# Recognition of a Fido domain by a helical minibinder

A phenylalanine in a loop, just beyond an arginine at the end of a helix, marked the site on this Fido domain-containing protein from the Bacteroidota/Chlorobiota group. Its partner was an 81-residue minibinder. All structures and binding effects described here came from calculation, not experiment.

Target sequence: MPNAGPVWLDAEIVLELNRQVLRFSDETPGVRGGTRLKAALMRPKAQYLYSGIRSYPHLAAHYAEAITGKHVFRGDNKRTSLAAAAVFLRLNGLDIEATLPPTETSETFDDEAFKHIIALSTGKINAVAFGNWLASLARKQS

Starting binder: MKKYIKEIKKIAKEKGLTFDEGLEEFVAEKYGLSKEEVERGKKTGNMGLVVIQMLLKESPDPSNIEGLKEDLKELSKEAKK

Here is the predicted structure of the unmutated complex.
Amino acid sequence: MPNAGPVWLDAEIVLELNRQVLRFSDETPGVRGGTRLKAALMRPKAQYLYSGIRSYPHLAAHYAEAITGKHVFRGDNKRTSLAAAAVFLRLNGLDIEATLPPTETSETFDDEAFKHIIALSTGKINAVAFGNWLASLARKQS
Amino acid sequence: MKKYIKEIKKIAKEKGLTFDEGLEEFVAEKYGLSKEEVERGKKTGNMGLVVIQMLLKESPDPSNIEGLKEDLKELSKEAKK
């Protein structure tokens, strides 16, 4: 069956991801401003359409870069970015267990994921480098 | 997801816990987390990521964004109780 193209994230699912990452904190979920989330969601679509990017890990990286780099949410843009990348990959047939930090698999993995998202959010690495990291972890869903 | 919510409610009722406290115990048991790991995860925000990972693993249709949204919303409704 021919590919219909990526399954893209929408505003509603990313808002729910932000609520879940803040679930056990006192921080208020929600967007910082009305247009930032919409703009962030358009970035990977623009890469696909105008820059010809077809790698799902690199499209996921563009979601993460846009969310954390533009401070889309009032709180926890970093963990929301990780969650958005993982969900995008899952929806598109890749399982990224190593993208979200479960403590039972490896203590070094939890540090690695957070180090990469900090580096992305501060501009020490770009979406290409972050996408290369995601690609090194991606596994096809069975 | 309804099966997990039902089990979490059972844990919470049996132990006199809130839904979120029951969710913490359910996740800790499922992934073998110590009390220290749970507390660290709550302080850092990683517990929310563990919950999201659990939802992703339990999704029966990997491309079903609407089903995932529904699961997340259902979990959010329980948090207010």

Initially, binder helices 2 to 4 surrounded the target's Phe24. Helix 4 continued across a largely nonpolar surface, while helix 5 faced the target's acidic Asp10, Glu12 and Glu16. Each design was made from the running best. Below, mutated residues are always the binder's, and the partners they touch are the target's.

## The charged rim

The predicted affinity conferred by asparagine in place of Asp20, lysine in place of Gln53 and alanine in place of Pro62 roughly equalled that of the running best, still the starting binder. Asn20 hydrogen-bonded to Arg23 instead of forming a salt bridge, while Lys53 gained a salt bridge with Glu97, perhaps an even trade. The mutations were not kept.

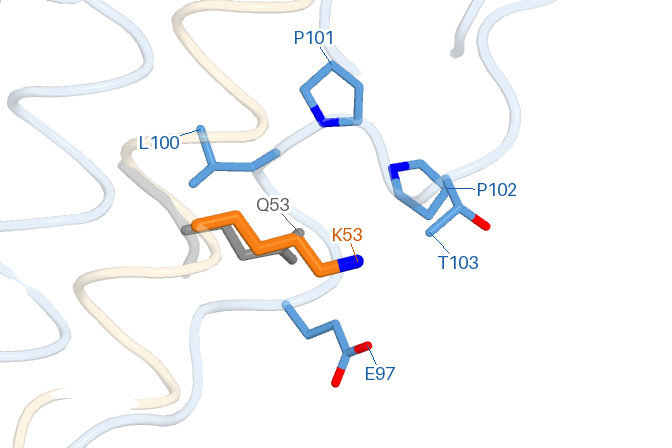
Lysine in place of Gln53 near target Glu97 and Leu100, with the old side chain gray, the new one orange and target residues blue. Only one of the repeated predictions is pictured each time, with dashes for its possible hydrogen bonds; the description keeps to bonds found in a majority of the models.

With asparagine in place of Lys57, alanine in place of Ser59, arginine in place of Lys73 and methionine in place of Ala79, predicted affinity held. Arg73 preserved the salt bridge to Glu12, and Met79 leaned on Arg23. Position 57's bridge to Glu97 and position 59's bond to Arg90 disappeared, suggesting that neither was essential. The starting binder remained in place.

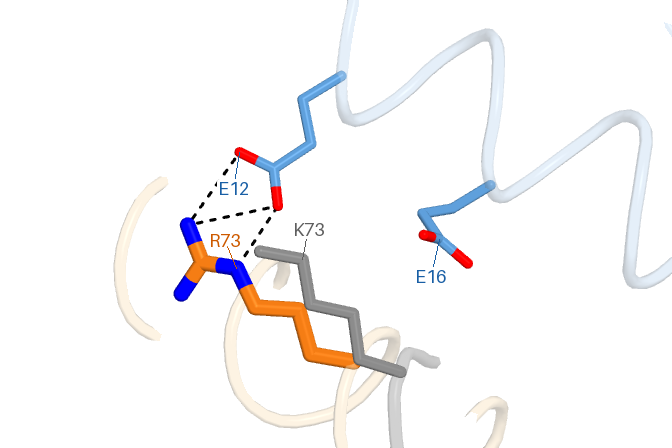
Arginine in place of Lys73 beside target Glu12 and Glu16.

## Helices 4 and 5

The design with glutamate in place of Asn46, serine in place of Gly48 and isoleucine in place of Leu72 was expected to bind less tightly than the running best. Ser48 found backbone hydrogen bonds at Gln20 and Val21, but position 46 lost its bond to Arg79 and position 72 its packing on Leu17. Those losses may have outweighed the gain.

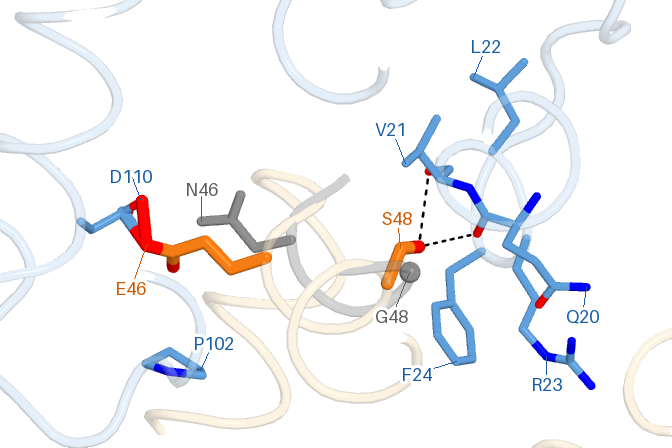
Glutamate in place of Asn46 and serine in place of Gly48, with target Gln20, Val21 and Pro102.

The modelled effect of tryptophan in place of both Asn46 and Ile52, asparagine in place of Gly48 and leucine in place of Gln53 was a large reduction in target engagement. No reliable binding arrangement emerged. So much added bulk may have crowded the face of helix 4.

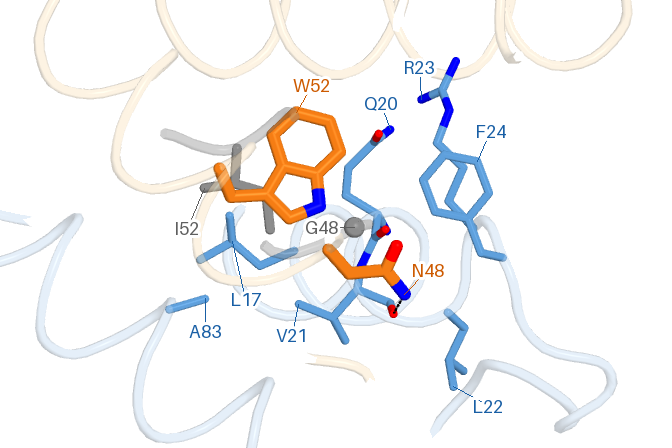
Tryptophan in place of Ile52 and asparagine in place of Gly48, near target Leu17, Gln20 and Val21.

The design with valine in place of Asp20, aspartate in place of Lys69 and threonine in place of Lys73 performed far worse in prediction than the running best. It too could not be placed with confidence. All the replaced residues had formed salt bridges, and Asp69 would probably be repelled by Asp10 and Glu12.

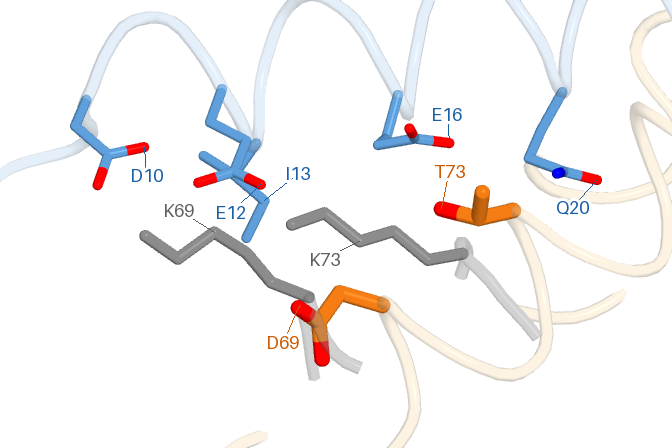
Aspartate in place of Lys69 and threonine in place of Lys73, laid onto the earlier design's pose near target Asp10, Glu12 and Glu16.

## The target's loops

For isoleucine in place of Val27, tyrosine in place of Gly41 and lysine in place of Ile65, computed binding was stronger than that of the running best. Tyr41 packed against Pro101, where glycine had offered nothing. Lys65 retained nonpolar contact with Ile13 and Leu91, added Val7, and reached the Trp8 backbone and Asp10, consistent with its long hydrocarbon stem and charged tip. Ile27 made no lasting contact. The credit could not be divided, and all three mutations entered the new running best.

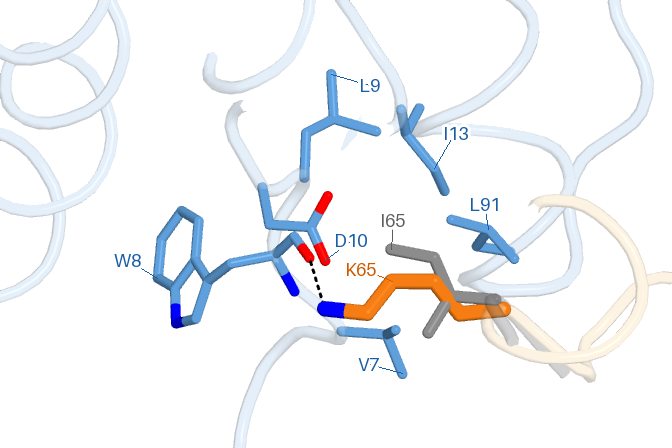
Lysine in place of Ile65 among target Val7, Trp8, Asp10, Ile13 and Leu91.

The expected affinity conferred by aspartate in place of Glu24, glutamine in place of Arg40, tyrosine in place of Leu49 and alanine in place of Lys57 about matched that of the running best. Tyr49 exchanged Arg79 and Leu100 for Leu82 and Ala83, so this spot apparently had room for a ring. Gln40 touched Thr103, while packing around Arg23 and Phe24 thinned. Nothing was carried forward.

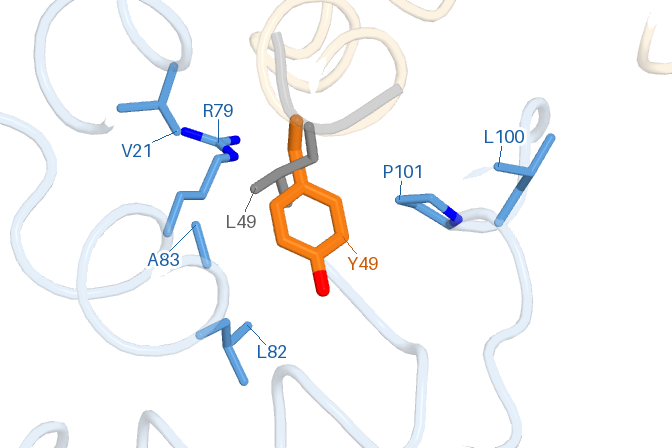
Tyrosine in place of Leu49 near target Leu82, Ala83 and Pro101.

With asparagine in place of Asp20, isoleucine in place of Glu24, lysine in place of Gln53 and tyrosine in place of Glu78, predicted affinity rose. Lys53 kept glutamine's bond to the Pro101 backbone and lay more extensively along the loop, through Thr103. Ile24 offered Phe24 a nonpolar neighbor, Asn20 hydrogen-bonded to Arg23, and Tyr78 only grazed it. Asn20 and Lys53 had brought no gain in the first design, so either context or their companions probably mattered. This design became the running best.

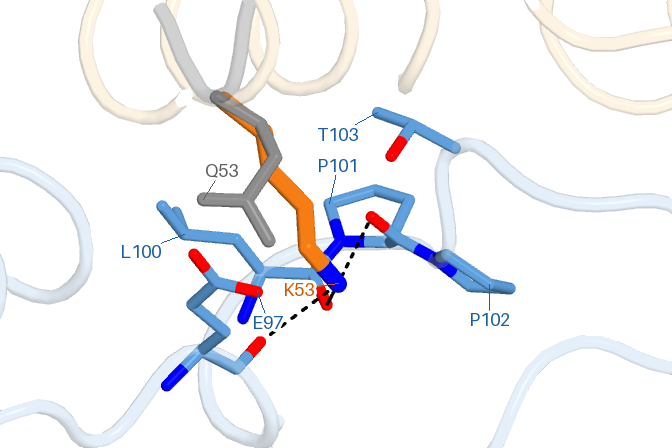
Lysine in place of Gln53 along target Glu97 and Leu100 to Thr103.

The design with lysine in place of both Leu33 and Tyr78, valine in place of Lys57 and histidine in place of Asn64 was expected to bind far less tightly. Leu33 had rested on Thr103, and Lys57 had by now paired with Glu104. Losing these could have loosened the hold on the loop, but no dependable complex was obtained.

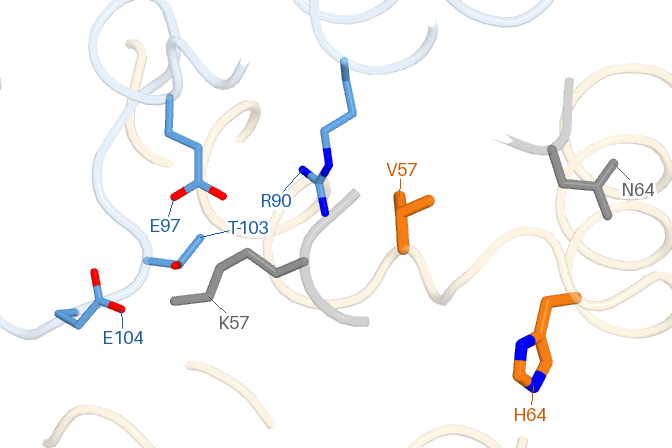
Valine in place of Lys57 and histidine in place of Asn64, laid onto the earlier design's pose near target Arg90 and Glu104.

The computed effect of valine in place of Arg40, isoleucine in place of Tyr41, threonine in place of Ile52 and glutamate in place of Lys53 was sharply reduced engagement. The binder shifted. Ile41 lacked tyrosine's bond to the Pro102 backbone, Thr52 lost Gln20, and Glu53 gave up most of the loop, plausibly because an acid suited the neighborhood of Glu97 poorly.

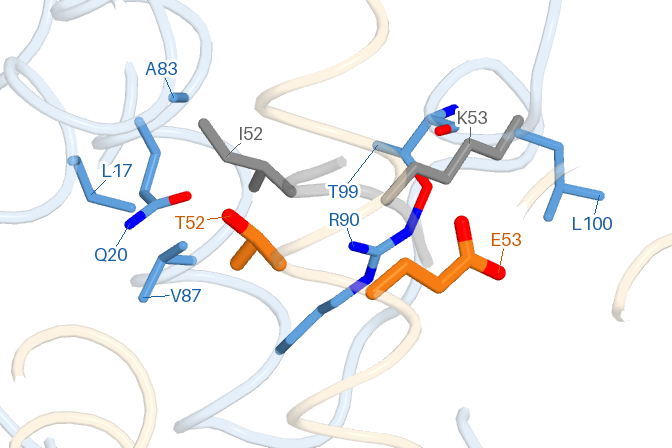
Glutamate in place of Lys53 and threonine in place of Ile52, with target Leu17, Thr99 and Leu100.

## The nonpolar groove and its borders

The design with phenylalanine in place of both Tyr31 and Leu56, leucine in place of Met47 and aspartate in place of Ser63 performed worse in the model than the running best. Phe56 added contact with Ala86 and Leu100, and Leu47 stayed on Phe24. However, positions 31 and 53 lost Thr103, and Lys69 its bridge to Glu12, which perhaps cost more.

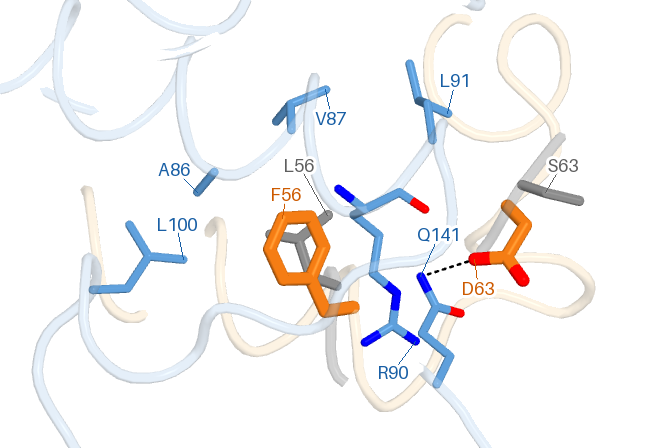
Phenylalanine in place of Leu56 and aspartate in place of Ser63, near target Ala86, Val87, Arg90 and Leu91.

For serine in place of Gly48, phenylalanine in place of Val50 and tryptophan in place of both Asn64 and Lys65, predicted binding was much weaker. Ser48 again bonded to the Val21 backbone, but Phe50 and Tyr41 left Pro101. Trp65 retained only Leu91, and Trp64 found no partner. Larger rings had yielded less contact.

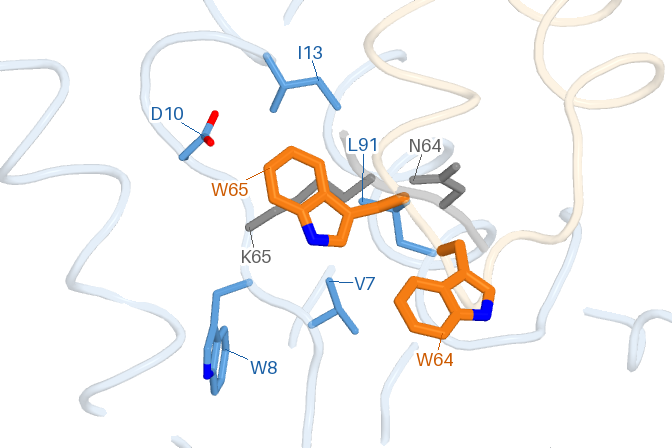
Tryptophan in place of Lys65 and Asn64, near target Val7, Trp8, Ile13 and Leu91.

The modelled affinity conferred by glutamate in place of Asn20, tyrosine in place of Ile52, methionine in place of Lys53 and glutamine in place of Ala79 was about that of the running best. The binder shifted, and Tyr41 lost Pro101 and Pro102. In apparent compensation, Glu20 formed a salt bridge with Arg23, Tyr52 reached Val87, Met53 met Ala86 and Phe109, and Gln79 bonded to Gln20 and Arg23. The design was not adopted.

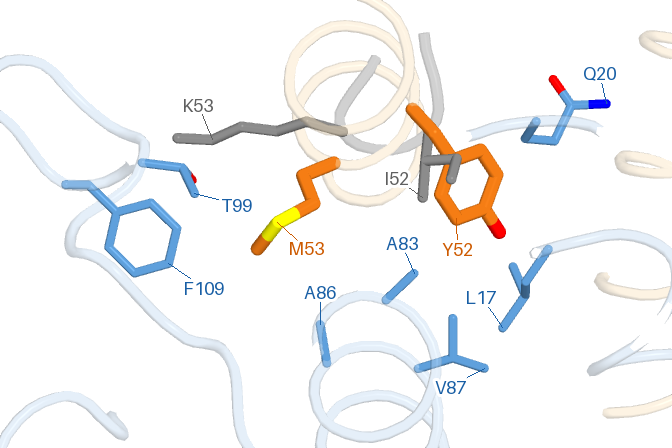
Methionine in place of Lys53 and tyrosine in place of Ile52, with target Leu17, Ala86, Val87 and Phe109.

With glutamine in place of Gly32, methionine in place of Lys65, tryptophan in place of Leu72 and tyrosine in place of Leu75, predicted affinity fell steeply. Met65 still packed on Ile13 and Leu91 but lacked lysine's bond to the Trp8 backbone. Trp72 spread onto Ile13 and Val87, while Tyr75 stopped packing on Arg23. Contacts with the distant Leu100 to Thr103 loop also lapsed, hinting at a disturbed overall fit.

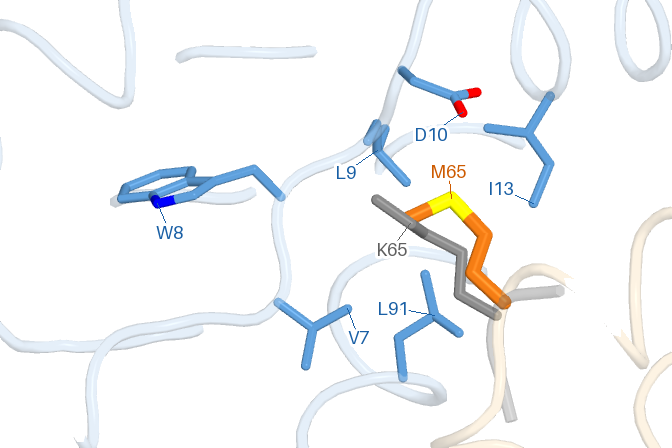
Methionine in place of Lys65 near target Leu9, Asp10, Ile13 and Leu91.

## The proline loop and the arginines

The design with phenylalanine in place of Tyr41, serine in place of Lys57, valine in place of Leu68 and arginine in place of Ala79 was expected to bind far less tightly. The binder moved, Phe41 no longer held the loop, and the bridge to Glu104 vanished. Tyrosine's hydroxyl may have mattered, although no design tested it alone.

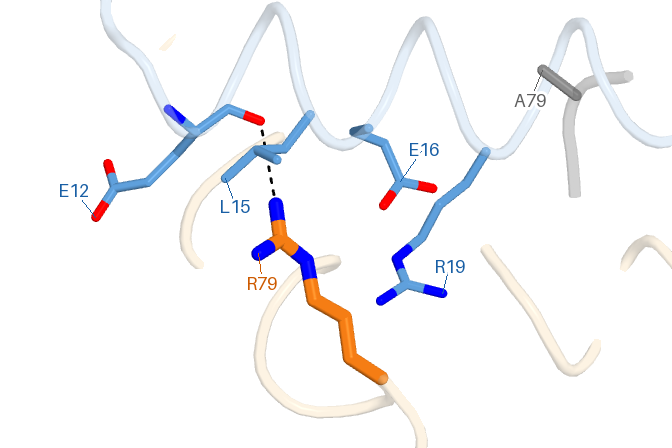
Arginine in place of Ala79 near target Glu16 and Arg19, with the old binder laid onto the new pose.

The predicted effect of tyrosine in place of both Asn20 and Arg40, leucine in place of Ile52 and glutamate in place of Lys57 was greatly reduced engagement. Leu52 kept isoleucine's partners, and Tyr40 gained loop contacts. Yet Tyr20 lost Arg23 and Glu57 could not pair with Glu104, so missing polar interactions were a likely cause.

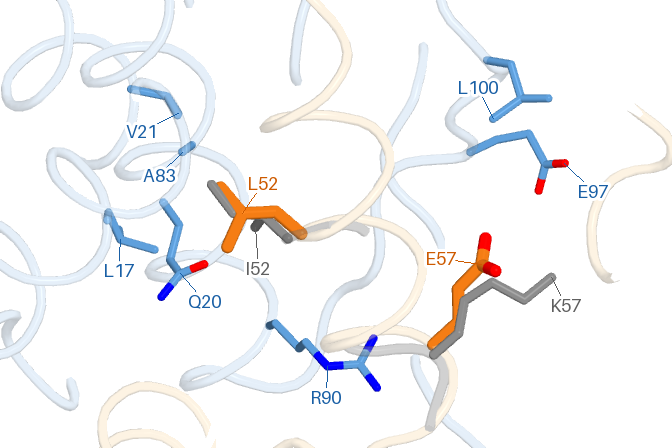
Leucine in place of Ile52 and glutamate in place of Lys57, with target Leu17, Gln20, Arg90 and Glu97.

The design with tryptophan in place of both Asn46 and Val51 and isoleucine in place of Asn64 performed far worse in prediction. Trp46 traded the Arg79 bond for packing around Leu82 and Pro101, Trp51 left Phe24 for Gln20, and Ile64 met Arg90 and Leu91. With so much gained, the contacts did not readily explain the drop.

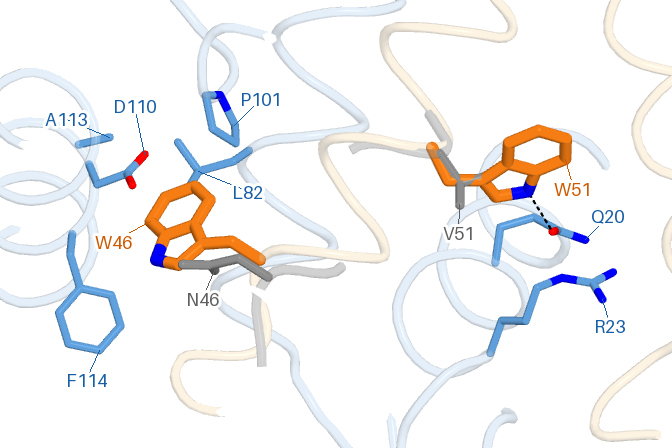
Tryptophan in place of Asn46 and Val51, near target Gln20, Leu82 and Pro101.

## The whole interface

The best design overall carried Asn20, Ile24, Ile27, Tyr41, Lys53, Lys65 and Tyr78. It was predicted to bind far better than the starting binder, with a confidently modelled interface.

Final binder: MKKYIKEIKKIAKEKGLTFNEGLIEFIAEKYGLSKEEVERYKKTGNMGLVVIKMLLKESPDPSNKEGLKEDLKELSKYAKK

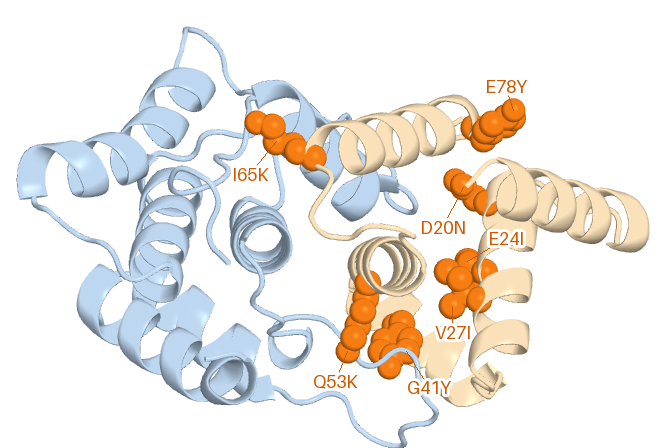
The final complex, with the target pale blue, the binder pale orange and side chains that differ from the start as orange spheres.

The predictions favored a nonpolar core with matched polar edges, although mutations always came in groups, so individual preferences remained inferences. Binder Ile24, Met47 and Val51 covered the target's Phe24, while Leu49, Ile52, Leu56 and Leu72 lined the surface formed by its Leu17, Val21 and Val87. Tyrosine was tolerated at 49 and 52.

At the edges, the models favored asparagine or an acid at binder position 20 for the target's Arg23, and Asn46 for its Arg79. Binder Tyr41, Lys53 and Lys57 held the target's Leu100 to Glu104 loop, though a shifted design with Met53 fared comparably. Lysine suited position 65, and positive side chains at 69 and 73 complemented the target's acidic patch.

The features to avoid, on these predictions, were acids at binder positions 53, 57 and 69, replacement of Tyr41, Asn46 or Lys65, and tryptophans along helices 4 and 5.